# A three-helix minibinder on the strand face of NapD

## Where the starting design sits

The target is NapD from Alphaproteobacteria, a chaperone that binds the signal peptide of the periplasmic nitrate reductase NapA. The sequence used here may be one domain of it.

Target sequence: MPDPERAAAEPLGVISSLVVQARPERLAEIVDAIQARSDAEIAAMDPVGKLVVVLETASDRGLADATDALAALPGVLSVALVYHHSEPRAEGQAGLSPDWRAPR

The binder is a 65-residue minibinder built from three helices.

Starting design: SIEAIIAALLGAAEKLMRMGNKEDARLVYRALKRLYERYKGRFSSPEEEEAVKRMLERLERFLRR

The predicted pose of the binder on its target:
Amino acid sequence: MPDPERAAAEPLGVISSLVVQARPERLAEIVDAIQARSDAEIAAMDPVGKLVVVLETASDRGLADATDALAALPGVLSVALVYHHSEPRAEGQAGLSPDWRAPR
Amino acid sequence: SIEAIIAALLGAAEKLMRMGNKEDARLVYRALKRLYERYKGRFSSPEEEEAVKRMLERLERFLRR
């Protein structure tokens, strides 16, 4: 507890939700590739090959790079950005990180 | 962080419901439901927990149509 206040966390600057459509026969390989990334988490998936992936990247460039990498995986048919939010690193800003920005 | 993941899923849920995209909204619902069950009673604030609960209820109504 003491360290979070002092660390002025260097949180990732961009939080994104992606919907990834993949060929079902490639799904296991695609899951492995996503799970190998430190900036990604699979929040949900179904057997027909659709996944909800949350990315935490340091920048818009990081988001674009991650999205391109996912789209390049063999068997990925599409990657759609559903929501993203840029969070500034505001030290001392109390508990206001809800969805105050509308999705685009 | 878990707070960021929650915000991302809440934002995605809102947008997908506005678009009428039931298929993708159902996936987001599953993600939020799993997260709620995992962190129930241990969210960073009661307001955060309530926001997730309210969104789950909204998604359930949306998906029933």

Nothing on this page was measured in a binding experiment: the structures and the effects of each substitution are both computed by a prediction model.

In the modelled complex, helices 1 and 2 of the binder lie against strand residues of the target. Early in helix 1, A4 touches target I15, I5 and L9 rest on V54, and the backbone of A8 hydrogen-bonds to S17. Further along, K15 and L16 reach V82. On helix 2, E23 and D24 form salt bridges with target K50, L27 covers D46, K50 and V52, R30 hydrogen-bonds to the backbone of M45, and A31 meets A43. Helix 3 makes no listed contact and presumably braces the other two.

## Helix 2 near K50, and helix 1 near Y83

L27A + R34Y is predicted to weaken binding, and by a large margin, so the starting design remains the running best. Both positions are on helix 2. L27 spans target D46, K50 and V52, while A27 keeps only K50. R34 sits at the edge, just reaching A43, and Y34 finds no steady partner. The pose also shifts, and the side chains of K15 and R30 lose their hydrogen bonds to the target backbone. The smaller nonpolar surface of alanine is a likely contributor, though R34Y changes at the same time.

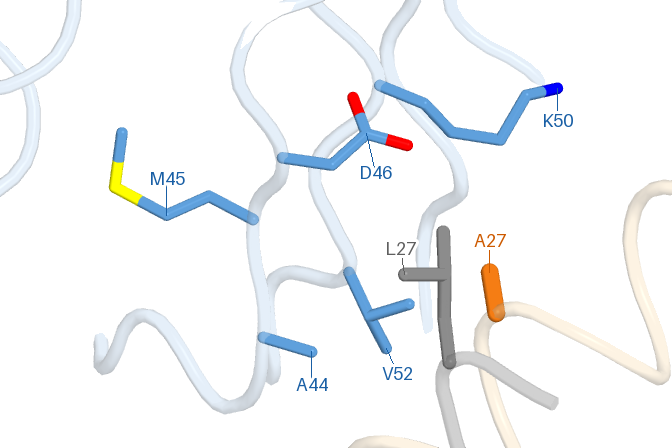
Close-up of L27A, with the old side chain in gray, the new one in orange and target residues A44, M45, D46, K50 and V52 in blue. Dashes in these pictures mark polar contacts in a single prediction; a bond that most other predictions lack is treated as absent in the text.

With A7H + K15Q + R30L, the binder may well bind the target more avidly, according to the prediction, and all three substitutions are carried forward. On helix 1, A7 only grazes target Y83, whereas H7 packs on Y83 and H85 and hydrogen-bonds to Y83. K15 gives up its hydrogen bond to the backbone of V82, and Q15 rests on Y83 instead. On helix 2, R30 loses its hydrogen bond to the backbone of M45, and L30 has no steady contact. The pose shifts again. The aromatic, polar histidine suits a neighbor like Y83, but the gain belongs to the set.

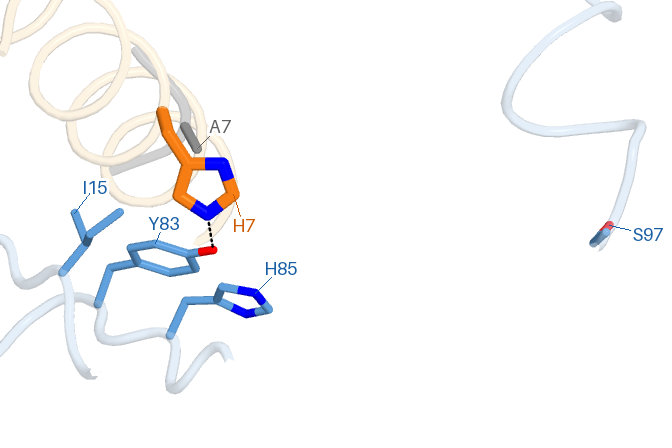
Close-up of A7H, with target residues I15, Y83, H85 and S97.

## Residues 5 to 9 of helix 1

Once I5V + A8G is introduced, the binder becomes a tighter binder in the prediction, and this pair joins the running best. I5 packs on target E41 and V54, and V5 keeps only E41. A8 touches V54 as well as hydrogen-bonding to S17 through its backbone; G8 keeps just that hydrogen bond. Elsewhere Q15 gains V82, A31 moves from A43 to A44, and V28 lets go of V52. The edited positions lose contacts on balance, so the contacts do not explain the improvement.

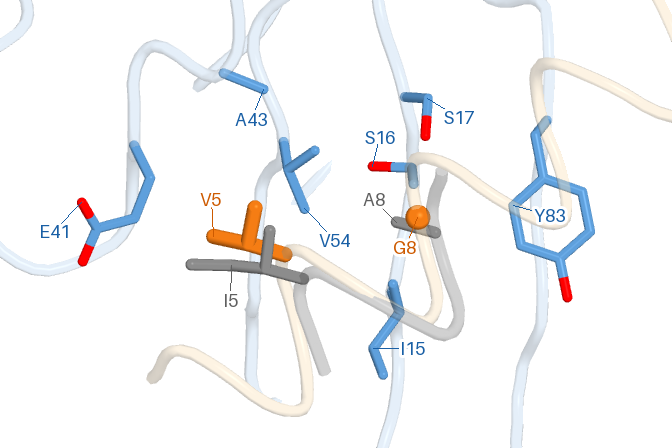
Close-up of I5V and A8G, with target residues I15, S16, S17, E41, A43, V54 and Y83.

If V5A + L9Y is engineered into the binder, the target is predicted to find it a much looser partner, and the running best stands. V5 packs on target E41, while A5 scarcely reaches E41 or V54. L9 packs on A43, and Y9 holds A43 and adds V54. Nearby, L27 trades M45 for D46. The shorter side chain at position 5 may cost some nonpolar cover, but the pair does not show which substitution does the harm.

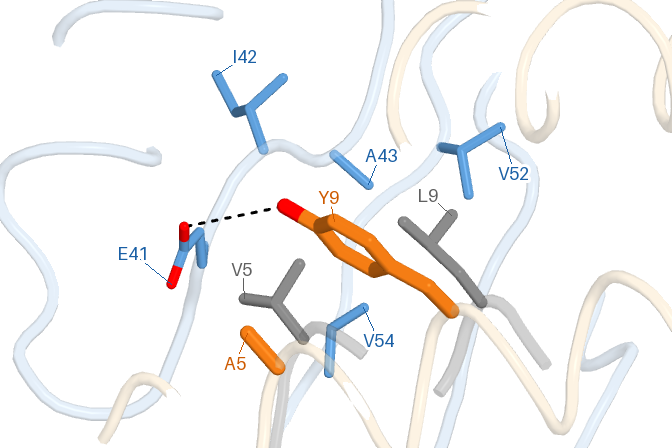
Close-up of V5A and L9Y, with target residues E41, I42, A43, V52 and V54.

Under V5L + H7F + G8S, predicted affinity for the target goes down sharply, and none of the three is kept. L5 leaves target E41 for A43 and V54. H7 packs on I15, Y83 and H85 and hydrogen-bonds to Y83; F7 keeps Y83 and H85 but, lacking a polar group, loses the hydrogen bond. S8 retains the backbone hydrogen bond to S17, while its side chain adds hydrogen bonds to S17 and to the backbone of S16, plus packing on V54. With so many contacts gained, the list does not account for so large a drop.

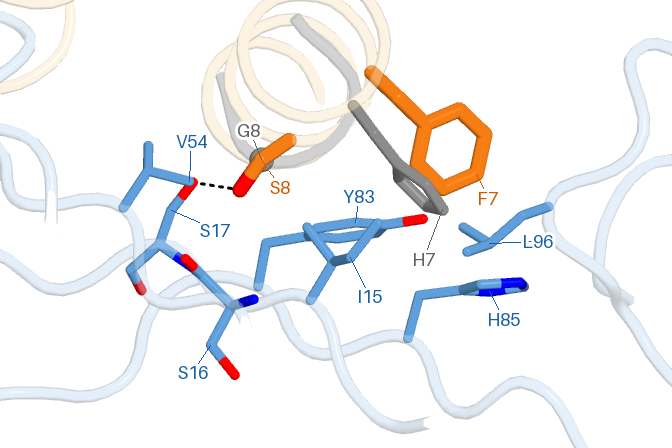
Close-up of H7F and G8S, with target residues I15, S16, S17, V54, Y83, H85 and L96.

## The two ends of helix 1, and L27 again

S1Q + L16F is predicted to have essentially no effect on binding, and the running best is left as it is. S1, in the loop before helix 1, hardly meets target E41 and E56, whereas Q1 packs on E41. L16, towards the far end of the helix, packs on V82, and F16 covers V19 too. Both new side chains are larger and touch more of the target, yet the prediction gives no credit for it.

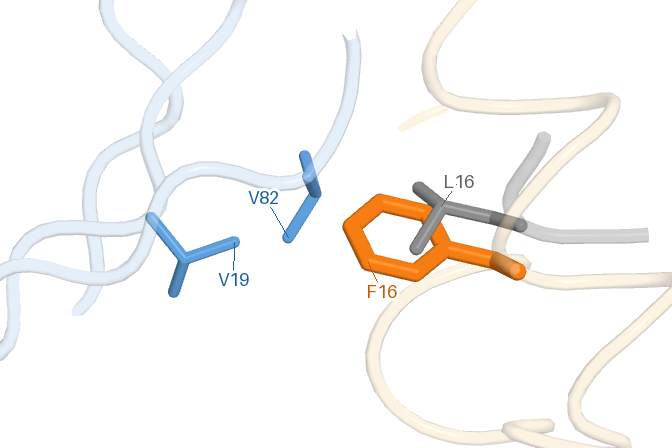
Close-up of L16F, with target residues V19 and V82.

With H7N + L27Y, the binder may well bind the target far less avidly, the model predicts, and the pair is dropped. H7 sits among target I15, Y83 and H85; N7 turns up instead beside P98 and hydrogen-bonds to W100, near the target's C-terminus, where L10 also lands on W100. L27 packs on A44, M45, K50 and V52. Y27 keeps K50, gains packing and a hydrogen bond at D46, and loses the other three, while V28 picks up V52. Losing nonpolar contact at position 27 is one plausible cause, not separable here from H7N.

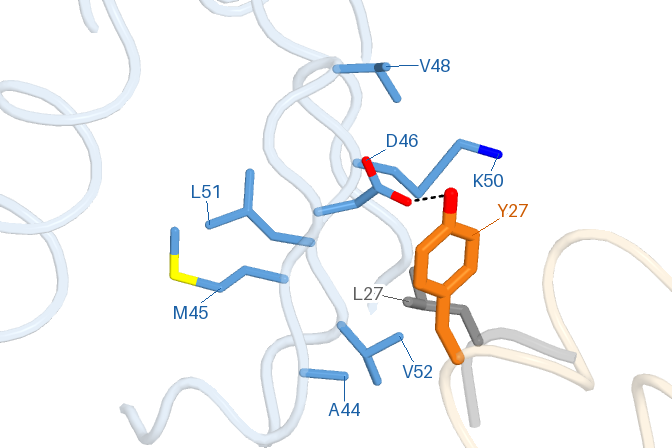
Close-up of L27Y, with target residues A44, M45, D46, V48, K50, L51 and V52.

## G8 and its neighbors, with E23 and A31

Once H7Q + G8R + E23F is introduced, the binder becomes a much weaker binder in the prediction, and the running best is unchanged. The model cannot place this variant reliably, so only the old contacts can be described: H7 with target I15, Y83 and H85, the backbone of G8 with S17, and the salt bridge from E23 to K50. Glycine has no side chain, so a long, charged arginine may be hard to fit at position 8.

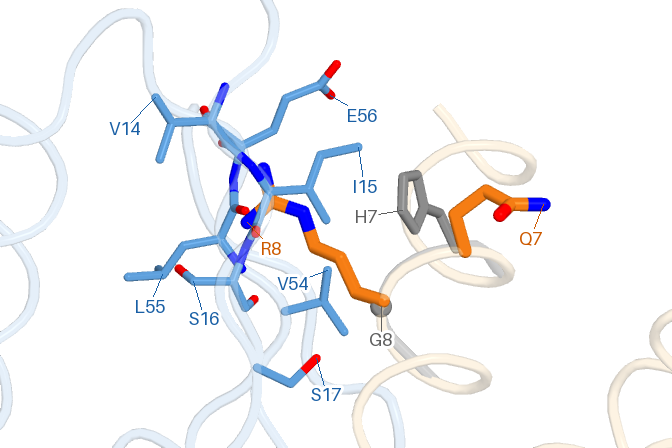
Close-up of H7Q and G8R, laid onto the earlier design's pose, with target residues V14, I15, S16, S17, V54, L55 and E56.

If H7A + S44A is engineered into the binder, the target is predicted to find it an essentially unchanged partner, and neither substitution is taken up. A7 only brushes target Y83, giving up the hydrogen bond and the packing on I15 and H85. Position 44, in a loop, has no steady target contact with either residue. The contacts of H7 therefore look dispensable in this design, despite their number.

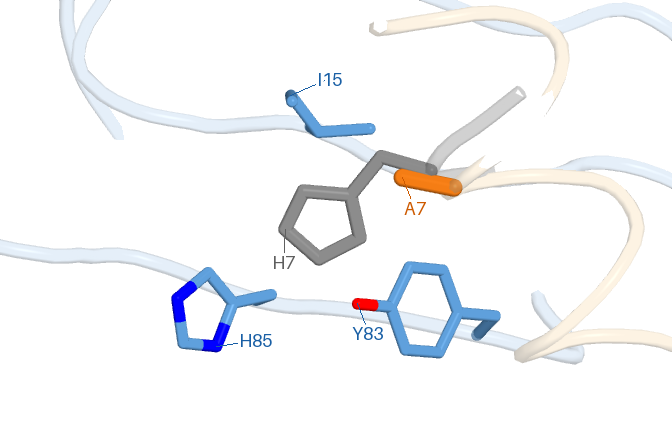
Close-up of H7A, with target residues I15, Y83 and H85.

Under G8K + E23S + L27F, predicted affinity for the target goes down by a large margin, and all three are set aside. No trustworthy placement emerges for the variant. What is at stake is the backbone hydrogen bond from G8 to target S17, the salt bridge from E23 to K50, and the packing of L27 on A44, M45, K50 and V52. Uncharged serine cannot pair with K50 as glutamate does, which may be part of the loss.

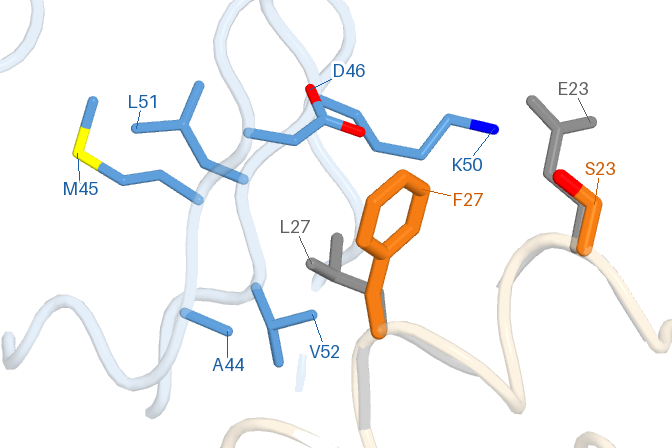
Close-up of E23S and L27F, laid onto the earlier design's pose, with target residues A44, M45, D46, K50, L51 and V52.

V5K + G8F + A31D is predicted to weaken binding severely, and the running best holds. Again the new side chains cannot be located with confidence. Before the change, V5 packs on target E41, the backbone of G8 hydrogen-bonds to S17, and A31, on helix 2, packs on A44. A31D puts a negative charge where two alanines meet, a poor match in polarity, though its share of the loss is unknown.

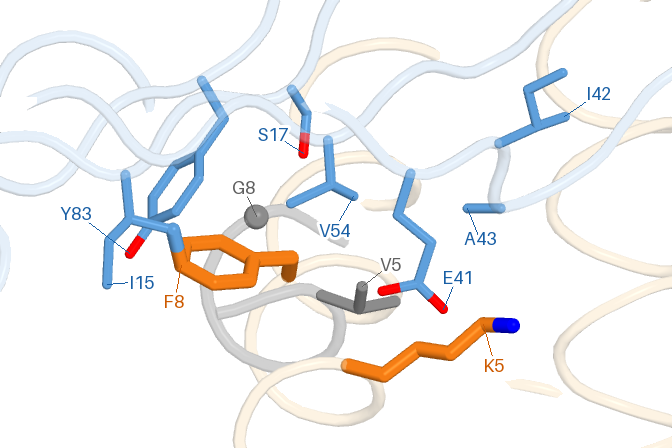
Close-up of V5K and G8F, with target residues I15, S17, E41, I42, A43, V54 and Y83.

## Positions 4 and 24, and the outer surface

With A4M + D24Y, the binder may well bind the target more avidly, in the model's prediction, and both substitutions enter the running best. On helix 1, A4 touches only target E56, while M4 reaches E41, V54 and E56. On helix 2, D24 packs on V19 and K50 and forms a salt bridge with K50. Y24 gives up that salt bridge, keeps the packing, and hydrogen-bonds to the backbone of V20. M19 also gains V82, and L27 exchanges V52 for L51. Two larger side chains covering more of the target would fit the gain, but the pair leaves their shares open.

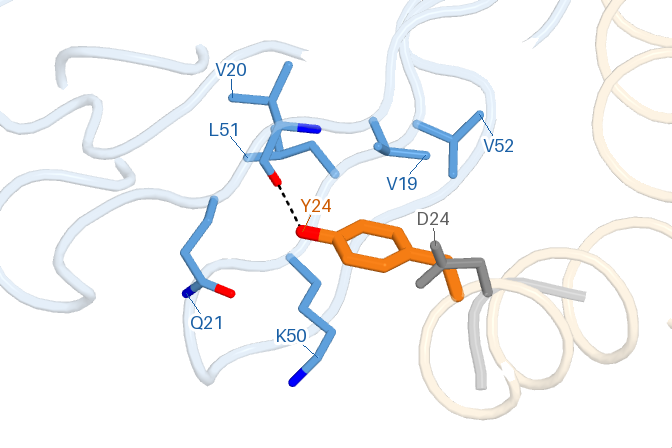
Close-up of D24Y, with target residues V19, V20, Q21, K50, L51 and V52.

Once M4E + L16E + S44R is introduced, the binder becomes a far weaker binder in the prediction, and the running best stays put. The variant has no dependable pose. M4 packs on target E41, V54 and E56, L16 lightly touches V19 and V82, and S44 faces no target residue. Glutamate at position 4 would bring a negative charge close to E41 and E56, so repulsion is a reasonable suspect.

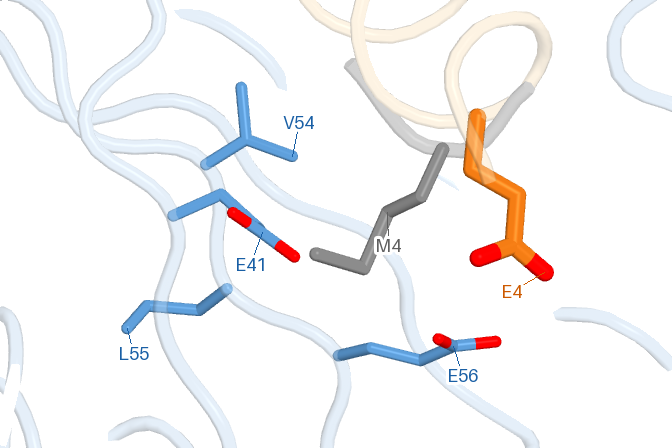
Close-up of M4E, laid onto the earlier design's pose, with target residues E41, V54, L55 and E56.

If E3M + E48M is engineered into the binder, the target is predicted to find it much the same partner, and the running best is kept. Position 3 is on helix 1 and position 48 on helix 3. Neither has a steady target contact before or after, which fits the flat result.

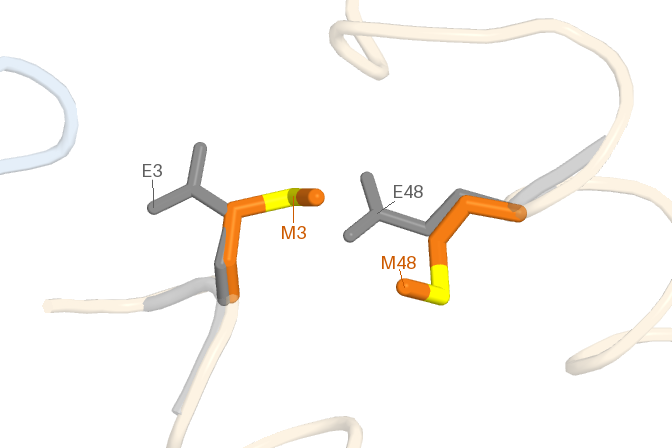
Close-up of E3M and E48M, with the old binder laid onto the new pose and no target residue close enough to be drawn.

Under G8E + R18Q + L27Q, predicted affinity for the target goes down steeply, and the three are rejected. The model offers no reliable position for them. G8 supplies the backbone hydrogen bond to target S17, R18 has no steady contact, and L27 packs on A44, M45, K50 and L51. A polar glutamine is a weaker match than leucine for that largely nonpolar group, a possible factor alongside G8E.

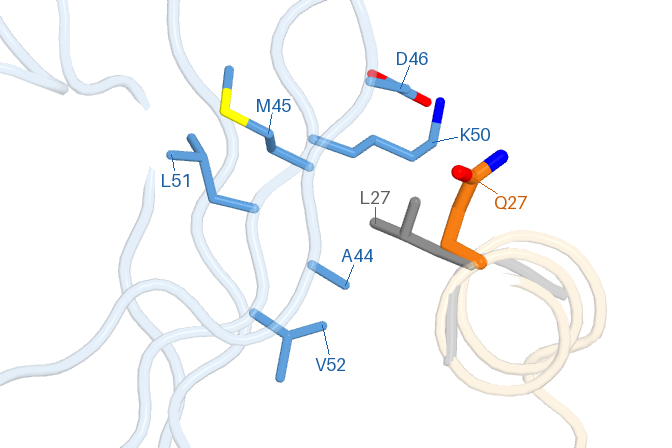
Close-up of L27Q, laid onto the earlier design's pose, with target residues A44, M45, D46, K50, L51 and V52.

M4A + H7Q + E48S is predicted to leave binding about where it was, and the running best is not replaced. A4 gives up target E41 and V54, keeps E56 and gains I15. Q7 loses H85 but holds I15 and Y83, including a hydrogen bond to Y83, as a polar side chain can. S48 has no target contact, like E48 before it. Around them, S1 gains a backbone hydrogen bond to E56, Q15 loses Y83, M19 loses V82, and L27 swaps L51 for D46.

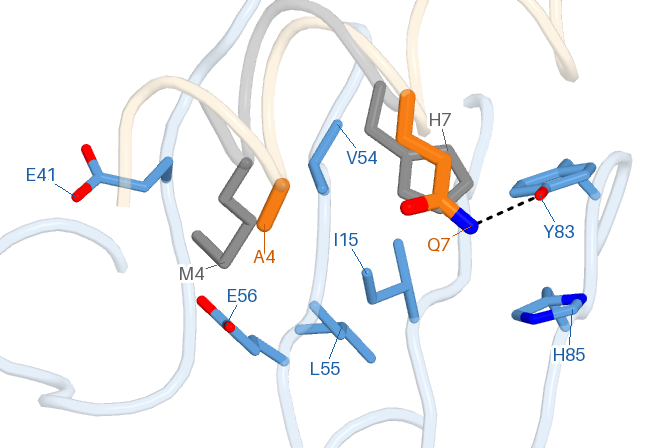
Close-up of M4A and H7Q, with target residues I15, E41, V54, L55, E56, Y83 and H85.

## The overall best, and what this target wants

The overall best is the design that A4M + D24Y produces. It carries A4M, I5V, A7H, A8G, K15Q, D24Y and R30L, and is predicted to bind far better than the starting design.

Final design: SIEMVIHGLLGAAEQLMRMGNKEYARLVYLALKRLYERYKGRFSSPEEEEAVKRMLERLERFLRR

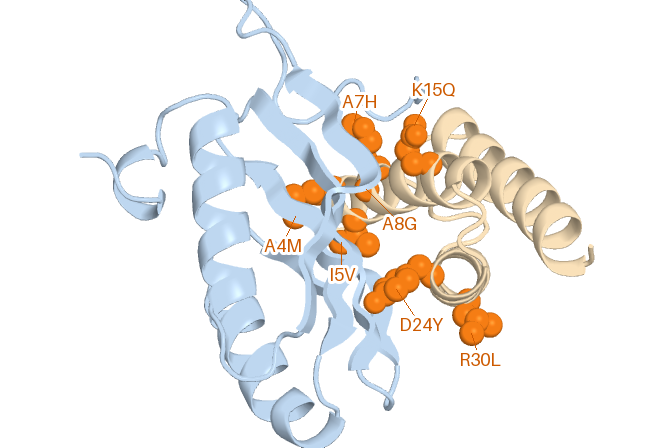
The whole final complex, with the target in pale blue, the binder in pale orange and the side chains that differ from the start shown as orange spheres.

The predictions favor a binder that sets two helices against the target's strands. Position 27 is the clearest anchor: leucine meets A44, M45, K50 and L51, and every design that replaces it, with alanine, tyrosine, phenylalanine or glutamine, is predicted to do far worse, though always with other substitutions present. Position 8 favors glycine, whose backbone bonds to S17; serine and larger side chains appear only in failing combinations. Position 5 seems to want valine, since alanine, leucine and lysine all coincide with large losses, again never alone.

Near K50, glutamate at position 23 is worth keeping, and tyrosine at position 24 can stand in for an acid. Alanine suits position 31, beside A44, and a charge there is a risk. Position 4 accepts methionine or alanine, but an acid facing E41 and E56 is best avoided. Position 16 tolerates leucine or phenylalanine near V82. Position 7 is permissive: histidine makes many contacts, yet alanine and glutamine also appear in designs predicted to bind equally well.

The broader lesson is that a longer contact list does not guarantee a better prediction. Because substitutions were tried in groups, these preferences are best checked one at a time.